# Side-chain edits in a minibinder against a PolyVal metallopeptidase domain

The target was a domain of the PolyVal metallopeptidase superfamily. Its site consisted of a largely helical surface and adjoining loops, with a phenylalanine set among charged and polar residues.

Target sequence: MKIPESVRIAGSEYEVIHEDTLLKNDRLCYGTIDFNGNTIHLSKTDACGDATRKITLLHEILHGICLHYGIELADKEEDVVERMAFGLYQVLSDNEERFFK

Starting minibinder, 92 residues: SPFDEEEFYRKAREIIEEVLKDEDEDVKKEVVGDLMFGVDKLVRYGGDDKLENLDKIFEALGKGDYSKEIKEKMKEIHKKIRELLKEVLAQQ

Computed backbone of the complex, before any changes:
């Protein structure tokens, strides 16, 4: 799969922005989603390769899905989304021709 | 008995950097970053099934857009980190 410049989640368009230094709660992070501005931010850091960047994008998209479809996981959301992002990445990668041909 | 996360993290980085030591510096930084991302997720989310989750995490990372040479080294690293994890778990 390729990382797009924007992604539509439900009825909302999210711009994908690449940041040199990305912080969440004053800590370095790989990605964030901002529901006020409809943006997904991905870190450009050299500690982040192709797989990490794609898995992080899926992680943020899954948070977006939780919001837009009313999926309330409370304190479990981060763990569930993290596990699902790894699994979804593998599905999309194993079936590249089927999904992106 | 507690899983020594700091020791596992440090030793995992040593394995990764040693296997990748002869790679181009830019490639090495990216691959080390990806693999340490995986190690961090194992430590944070691996739970009671760390060996199984290690395999799932590293298999997912291996699907990235890497050269054949890098993918072979990632498989070598996976096996070495798996043996490290077995040793650390046996000390409990």
């Amino acid at each position: 799969m390729k990382i797009p410049e924007s992604v539509r989640i439900a009825g909302s368009e999210y711009e994908v922005i690449h940041e040199d230094t990305l912080l969440k709660n004053d800590r370095l992070c790989y990605g964030t989603i901002d529901f006020n501005g409809n943006t997904i931010h991905l870190s450009k850091t050299d500690a982040c390769g192709d797989a990490t960047r794609k898995i992080t994008l899926l992680h943020e998209i899954l948070h977006g899905i939780c919001l837009h479809y009313g999926i309330e996981l409370a304190d479990k959301e981060e763990d569930v989304v993290e596990r699902m992002a790894f699994g979804l990445y593998q599905v999309l990668s194993d079936n590249e021709e089927r999904f992106f041909k | 008995s507690p899983f020594d996360e700091e020791e596992f993290y440090r030793k995992a980085r040593e394995i990764i950097e040693e296997v990748l030591k002869d790679e181009d510096e830019d490639v090495k930084k990216e691959v080390v970053g990806d693999l340490m991302f995986g190690v961090d997720k194992l430590v944070r989310y691996g739970g009671d099934d760390k060996l199984e989750n290690l395999d799932k995490i590293f298999e997912a990372l291996g699907k990235g857009d890497y050269s054949k040479e890098i993918k072979e080294k990632m498989k070598e690293i996976h096996k070495k980190i798996r043996e490290l994890l077995k040793e650390v778990l046996a000390q409990q």

In the starting complex, binder Phe37 and Lys41 on helix 2 and Ile57, Ala60 and Leu61 on helix 3 gathered around target Phe86. Binder Asp34 hydrogen-bonded to target Gly49 and Thr52, while binder Lys29 and Lys63 formed salt bridges with target Asp46 and Asp94, respectively.

All structures and outcomes were computed, and none was confirmed by experiment. Each round made one edit to the reference, the best binder up to that point, beginning with the starting design.

## 1. Glycine 64 to isoleucine

The glycine 64 to isoleucine edit was predicted to hurt binding. Binder Gly64, in a loop, had made a backbone hydrogen bond to target Tyr89, whereas the variant could not be placed reliably on the target. A branched side chain may have restricted a backbone that needed glycine's freedom. The edit was dropped.

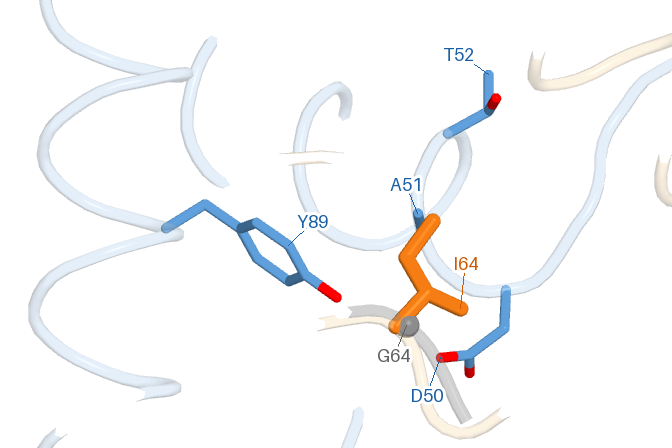
Glycine 64 to isoleucine, laid onto the earlier design's pose, with the old residue gray, the new orange, and target Asp50, Ala51, Thr52 and Tyr89 blue. Dashes in these pictures mark polar contacts in a single prediction; the text counts only contacts that most of the models share.

## 2. Aspartate 34 to tyrosine

Carrying aspartate 34 to tyrosine, the binder was expected to bind worse than the reference. On helix 2, binder Asp34 had hydrogen-bonded to target Thr52 and to the backbone of Gly49 and Thr52. With tyrosine, the binding geometry became uncertain. A bulky ring probably could not replace a compact carboxylate against the target backbone, and aspartate stayed.

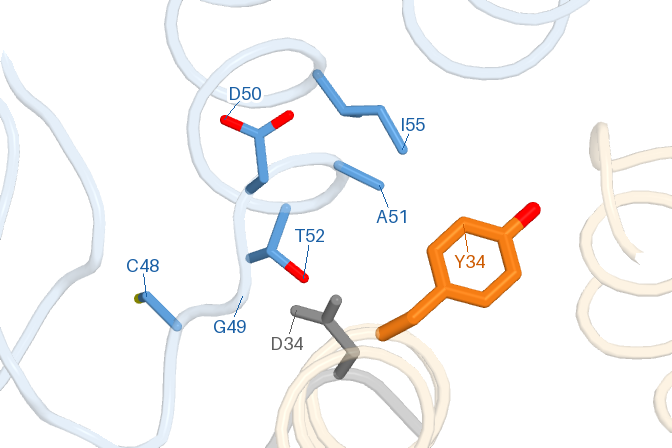
Aspartate 34 to tyrosine, with target Gly49, Asp50, Ala51 and Thr52.

## 3. Glycine 64 to tyrosine

When glycine 64 to tyrosine was modeled, the complex was destabilized. The reference pose, with its hydrogen bond from this loop to target Tyr89, again gave way to an unreliable placement. Since both a branched and an aromatic residue fared worse, the loop probably needed smallness or flexibility here. Glycine was retained.

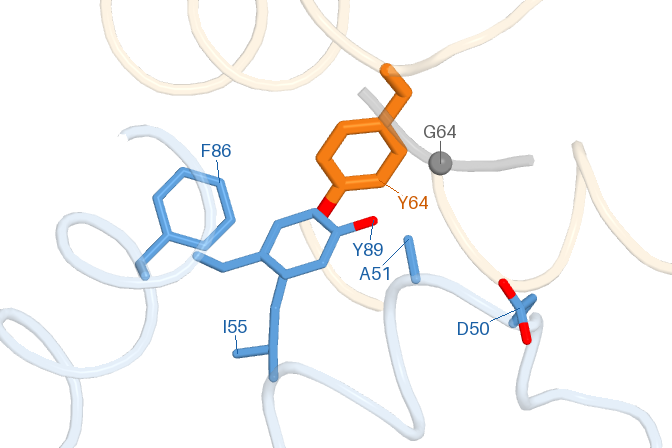
Glycine 64 to tyrosine, near target Asp50, Phe86 and Tyr89.

## 4. Lysine 41 to serine

Set against the reference, the lysine 41 to serine variant showed far superior predicted binding. On helix 2, binder Lys41 had rested against target Glu82 and Phe86. Serine kept both contacts and added a hydrogen bond to Glu82, suggesting that a short hydroxyl side chain fitted this space better than a long charged one.

Elsewhere, binder Tyr45 reached target Glu78, and binder Lys63 shifted its packing from target Tyr89 to Gln90 and Asp94. The backbone hydrogen bonds from binder Tyr45 and Gly64 to target Arg83 and Tyr89 were lost. The variant became the reference.

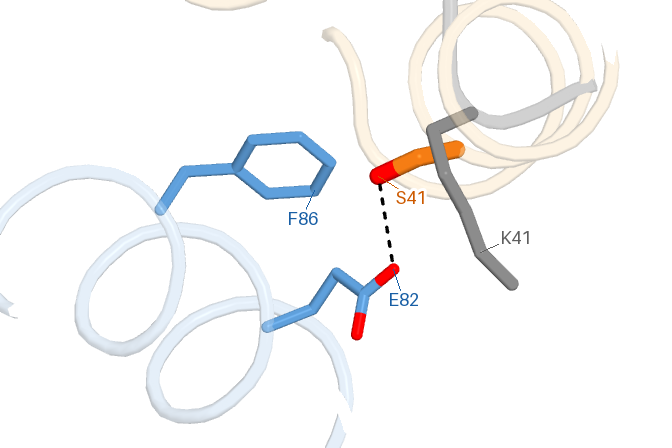
Lysine 41 to serine, with target Glu82 and Phe86.

## 5. Serine 41 to methionine

The serine 41 to methionine edit appeared to hurt modeled binding severely. Methionine still touched target Glu82 and Phe86 but made no hydrogen bond, and binder Tyr45 lost contact with target Glu78. Lysine and methionine, one charged and one neutral, both trailed serine widely, which pointed to their length or the missing hydroxyl. Serine stayed.

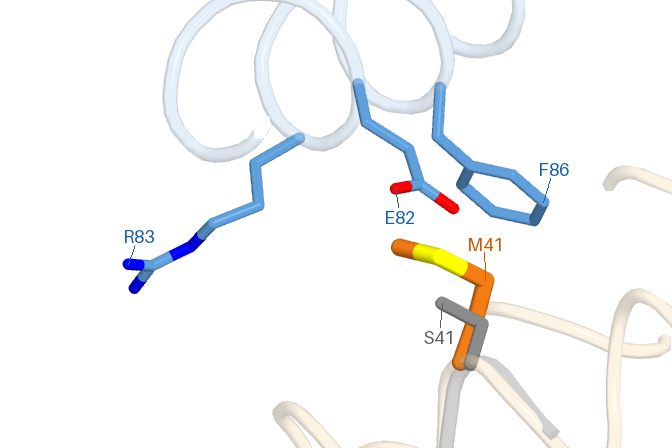
Serine 41 to methionine, with the old binder laid onto the new pose beside target Glu82, Arg83 and Phe86.

## 6. Lysine 63 to serine

With lysine 63 changed to serine, the binder was predicted to bind better than the reference. At the end of helix 3, binder Lys63 had lain along target Gln90, Ser93 and Asp94, forming a salt bridge with the last. Serine replaced these contacts with a hydrogen bond to Asp94, and binder Glu30 gained one to the backbone of target Asp50. Surface salt bridges often repay little of the cost of ordering a lysine, which may explain the gain. The edit was carried forward.

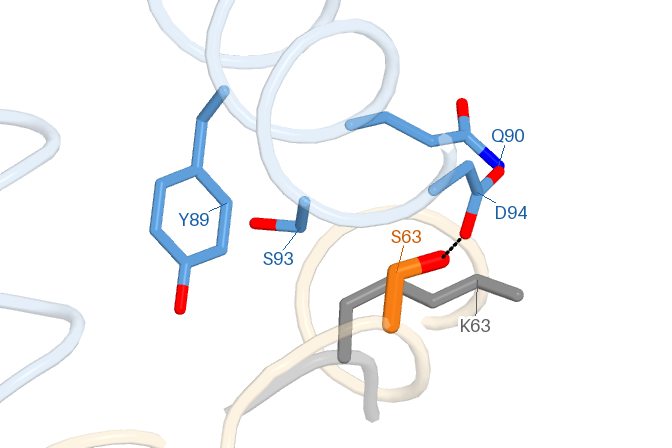
Lysine 63 to serine, with target Tyr89, Gln90, Ser93 and Asp94.

## 7. Asparagine 53 to leucine

Modeling asparagine 53 to leucine gave a more stable complex. Binder Asn53, on helix 3, had only grazed target Arg83, whereas leucine packed against it. That arginine also gained a salt bridge with binder Asp49 and a hydrogen bond with the backbone of binder Tyr45. Leucine may have supported the arginine's hydrocarbon stem and so positioned its charged tip for these partners. This variant became the reference.

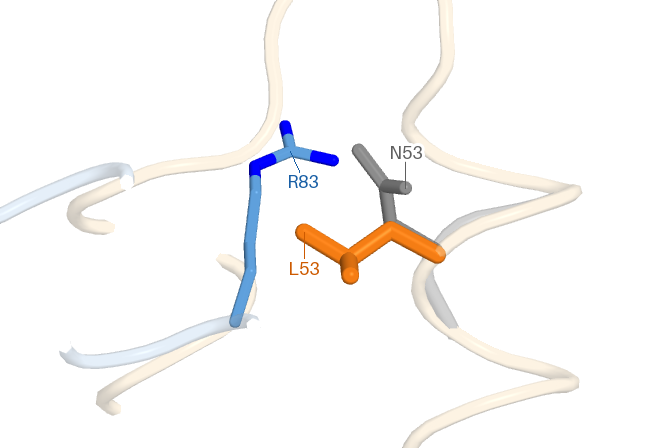
Asparagine 53 to leucine, beside target Arg83.

## 8. Leucine 61 to tyrosine

The leucine 61 to tyrosine variant was indistinguishable from the reference in predicted binding. From helix 3, tyrosine preserved leucine's contact with target Phe86, reached target Ala51 and Ile55, and hydrogen-bonded to target Thr52. Binder Ala60 meanwhile lost touch with target Gln90. The added contacts brought no net benefit, and leucine remained.

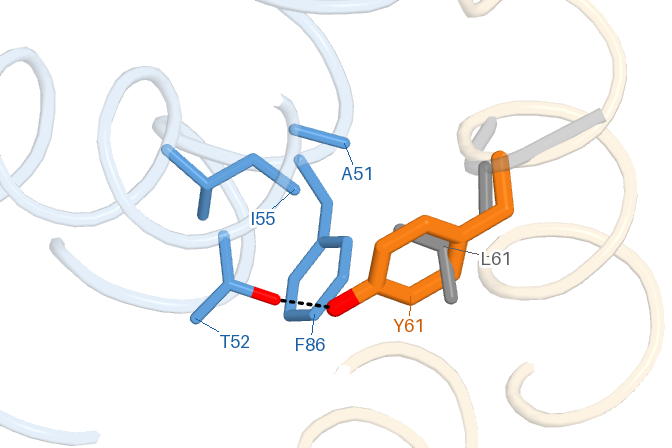
Leucine 61 to tyrosine, with target Ala51, Thr52, Ile55 and Phe86.

## 9. Glutamate 30 to aspartate

The glutamate 30 to aspartate edit seemed to do nothing to computed binding. Both acids, on helix 2, lay against target Gly49 and hydrogen-bonded to the backbone of target Asp50, so the shorter chain apparently served equally well. A new bond from binder Asp34 to the backbone of target Ala51 made no evident difference. The reference was unchanged.

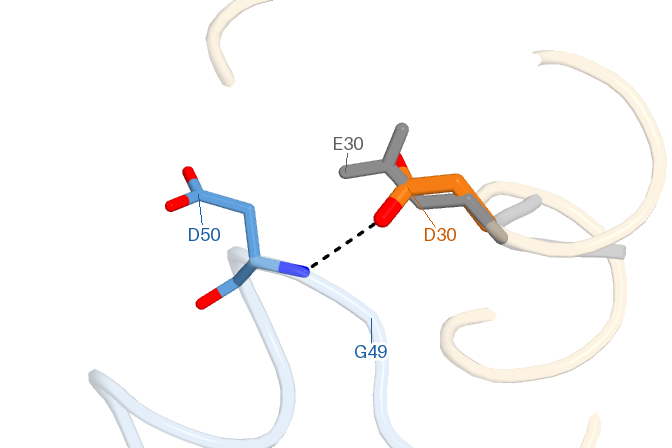
Glutamate 30 to aspartate, with target Gly49 and Asp50.

## 10. Glutamate 30 to leucine

Carrying glutamate 30 to leucine, the binder was expected to bind like the reference. Leucine maintained the contact with target Gly49, but its nonpolar side chain could not bond to the backbone of target Asp50. That hydrogen bond therefore appeared dispensable. The edit was not kept.

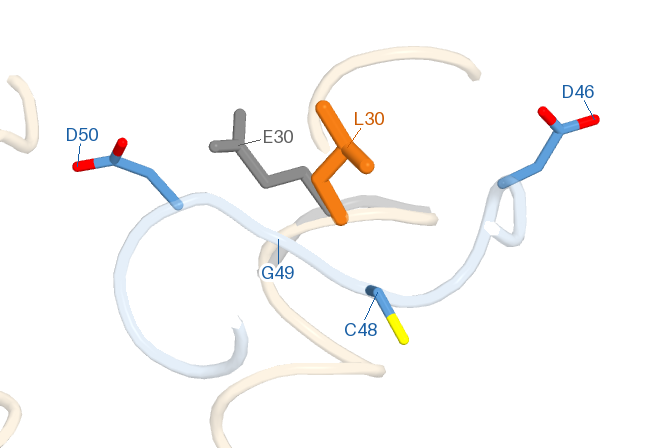
Glutamate 30 to leucine, near target Asp46, Cys48, Gly49 and Asp50.

## 11. Tyrosine 9 to lysine

When tyrosine 9 to lysine was modeled, the stability of the complex was unaffected. Neither residue made lasting contact with the target from this position on helix 1, which probably accounted for the tolerance. A hydrogen bond appeared between binder Asp40 and target Tyr30 without improving the result, and tyrosine stayed.

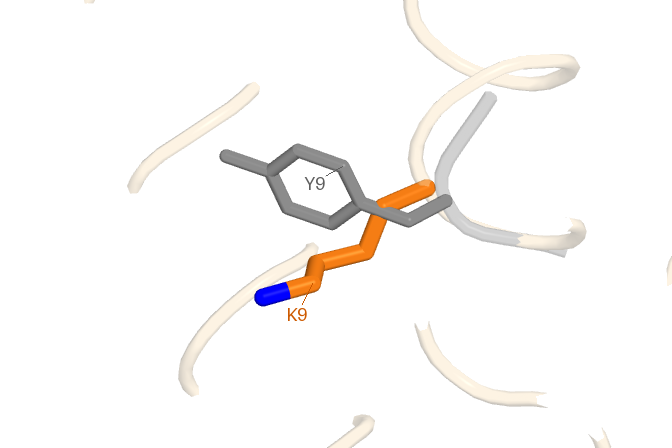
Tyrosine 9 to lysine, with no target residue close enough to be drawn.

## 12. Serine 63 to threonine

Compared with the reference, the serine 63 to threonine variant had equivalent predicted binding. Threonine gave up the hydrogen bond to target Asp94 and only brushed that residue and target Tyr89, Gln90 and Ser93. The gain in round 6 may thus have owed more to removing lysine than to forming this bond. Serine was retained.

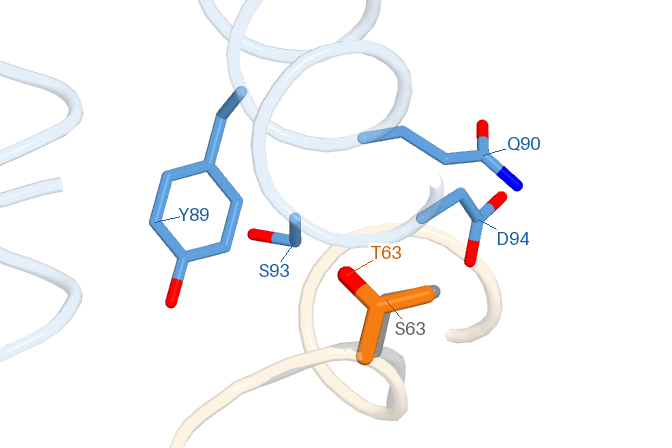
Serine 63 to threonine, with target Tyr89, Gln90, Ser93 and Asp94.

## 13. Alanine 60 to proline

The alanine 60 to proline edit was predicted to hurt binding greatly. Binder Ala60, on helix 3, had touched target Phe86 and Gln90, and proline held only Gln90. Binder Glu30 also came near the like-charged target Asp50, although binder Asp34 gained a bond to the backbone of target Ala51. Proline lacks the amide hydrogen that a helix uses, and it probably distorted helix 3 beside Phe86. The edit was dropped.

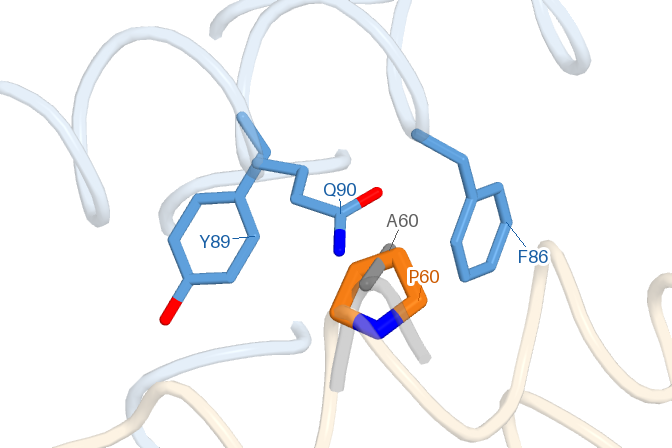
Alanine 60 to proline, with target Phe86, Tyr89 and Gln90.

## 14. Aspartate 34 to glutamate

With aspartate 34 changed to glutamate, the binder was computed to bind worse than the reference. Glutamate still lay against target Gly49 and Ala51 and bonded to Thr52, but it exchanged the backbone hydrogen bond to Gly49 for bonds to the backbone of Asp50 and Ala51. These contacts did not explain the loss. Together with round 2, the result suggested that this spot suited aspartate's short reach, and aspartate stayed.

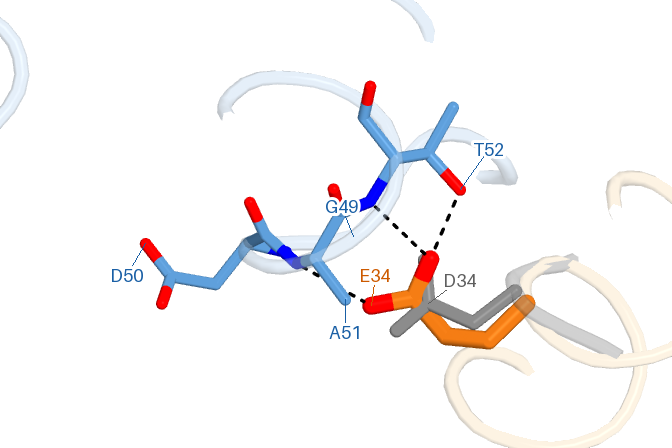
Aspartate 34 to glutamate, with target Gly49, Asp50, Ala51 and Thr52.

## 15. Aspartate 40 to methionine

Modeling aspartate 40 to methionine left the complex about as stable as before. Binder Asp40, on helix 2, had scarcely reached target Tyr30, whereas methionine settled against it. Methionine generally pairs well with aromatic rings, but this contact may have been too peripheral to matter. The reference stood.

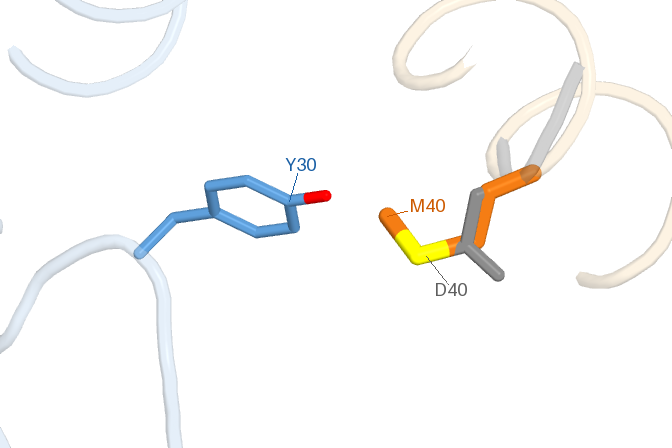
Aspartate 40 to methionine, beside target Tyr30.

## 16. Glycine 38 to phenylalanine

Against the reference, the glycine 38 to phenylalanine variant was far inferior in predicted binding. Binder Gly38, on helix 2, had made only marginal contact with target Phe86. The new ring pressed on target Ile55 and Phe86, but binder Ala60 and Leu61 both lost their hold on Phe86. Glycine had probably left room for the target's ring to nest between the binder helices, and it was retained.

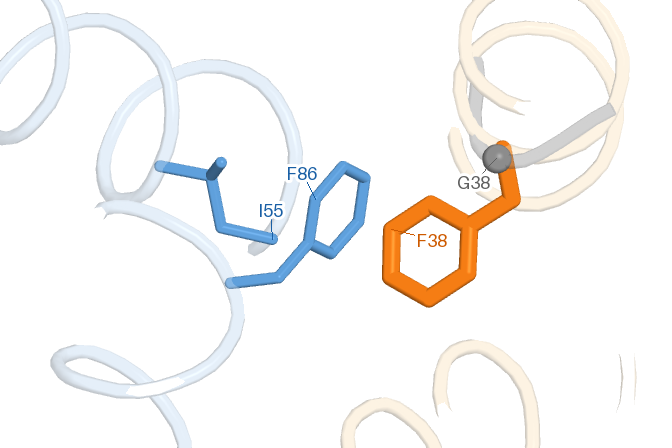
Glycine 38 to phenylalanine, with target Ile55 and Phe86.

## 17. Alanine 60 to valine

The alanine 60 to valine edit appeared to weaken modeled binding. Valine kept the contacts with target Phe86 and Gln90 and added Tyr89, while binder Glu59 gained a hydrogen bond to Gln90. However, binder Leu61 parted from target Phe86, and binder Ser63 lost its bond to target Asp94. The branched side chain may have wedged helix 3 away from the surface. Alanine stayed.

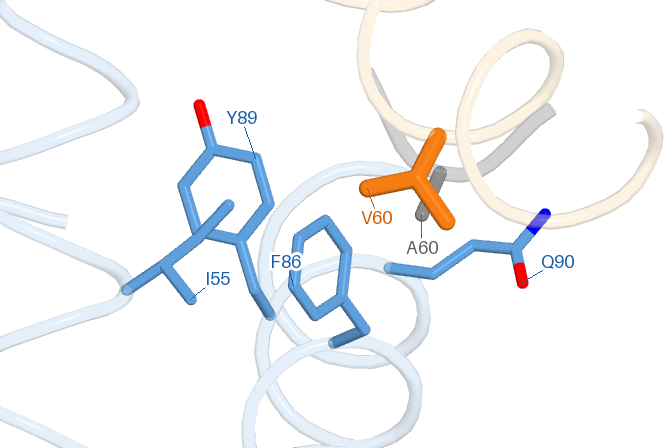
Alanine 60 to valine, with target Ile55, Phe86, Tyr89 and Gln90.

## 18. Alanine 60 to aspartate

Carrying alanine 60 to aspartate, the binder was expected to bind less well than the reference. Contacts with target Phe86 and Gln90 persisted, and binder Ser63 also met Gln90. The likely cost was holding a charge against a nonpolar ring. Aspartate, like valine and proline, also favors a helix less than alanine does. The edit was not kept.

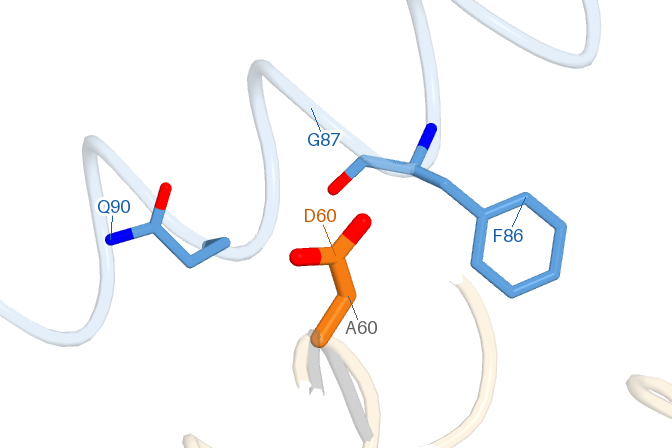
Alanine 60 to aspartate, with target Phe86, Gly87 and Gln90.

## 19. Glutamate 5 to proline

When glutamate 5 to proline was modeled, the complex was essentially unaffected. Neither residue engaged the target consistently from this position on helix 1. Proline is often tolerated near the start of a helix, which may also have applied here. The reference was unchanged.

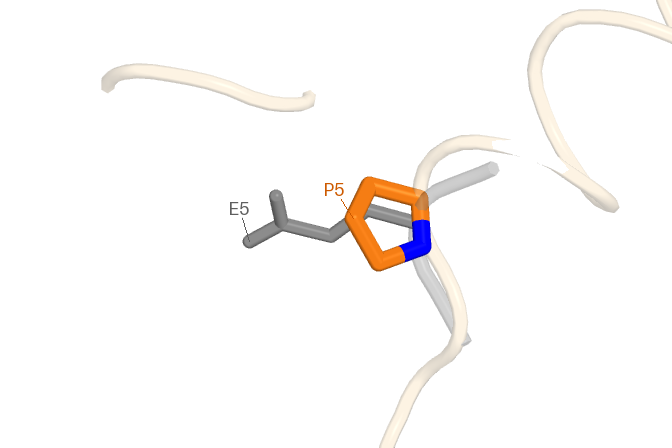
Glutamate 5 to proline, with no target residue near enough to be shown.

## The best design

The best design combined lysine 41 to serine, lysine 63 to serine and asparagine 53 to leucine. Its predicted binding was far better than that of the starting design, and its interface was modeled with confidence.

Final sequence: SPFDEEEFYRKAREIIEEVLKDEDEDVKKEVVGDLMFGVDSLVRYGGDDKLELLDKIFEALGSGDYSKEIKEKMKEIHKKIRELLKEVLAQQ

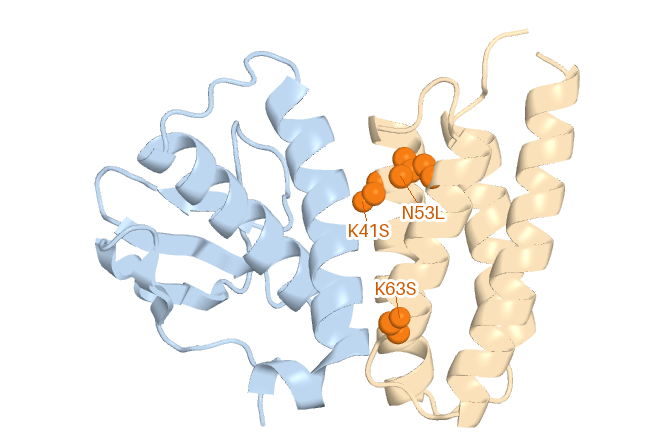
The whole final complex, with the target pale blue, the binder pale orange, and the side chains that differ from the start as orange spheres.

## What this target wants from a binder

The predictions favored a close nonpolar fit around target Phe86, supplied by binder Phe37, Ile57, Ala60 and Leu61, although Phe37 and Ile57 were never varied. Small binder residues were preferred beside this ring: glycine at 38, alanine at 60, and serine at 41, where the hydroxyl could reach target Glu82. Binder position 61 accepted either leucine or tyrosine.

Around that center, the predictions favored binder Asp34 against target Gly49 and Thr52, and binder Leu53 against target Arg83, with binder Tyr45 and Asp49 as the arginine's polar partners. They also favored serine or threonine over lysine at binder position 63, and glycine in the loop at 64. Binder positions 5, 9, 30 and 40 were indifferent to the edits tried.

The predictions argued against bulk at binder positions 38 and 64, long side chains at 41, larger replacements for aspartate at 34, and proline, branching or negative charge at 60. Added contacts alone did not ensure better predicted binding, and every edit that cost an existing contact with target Phe86 ranked worse.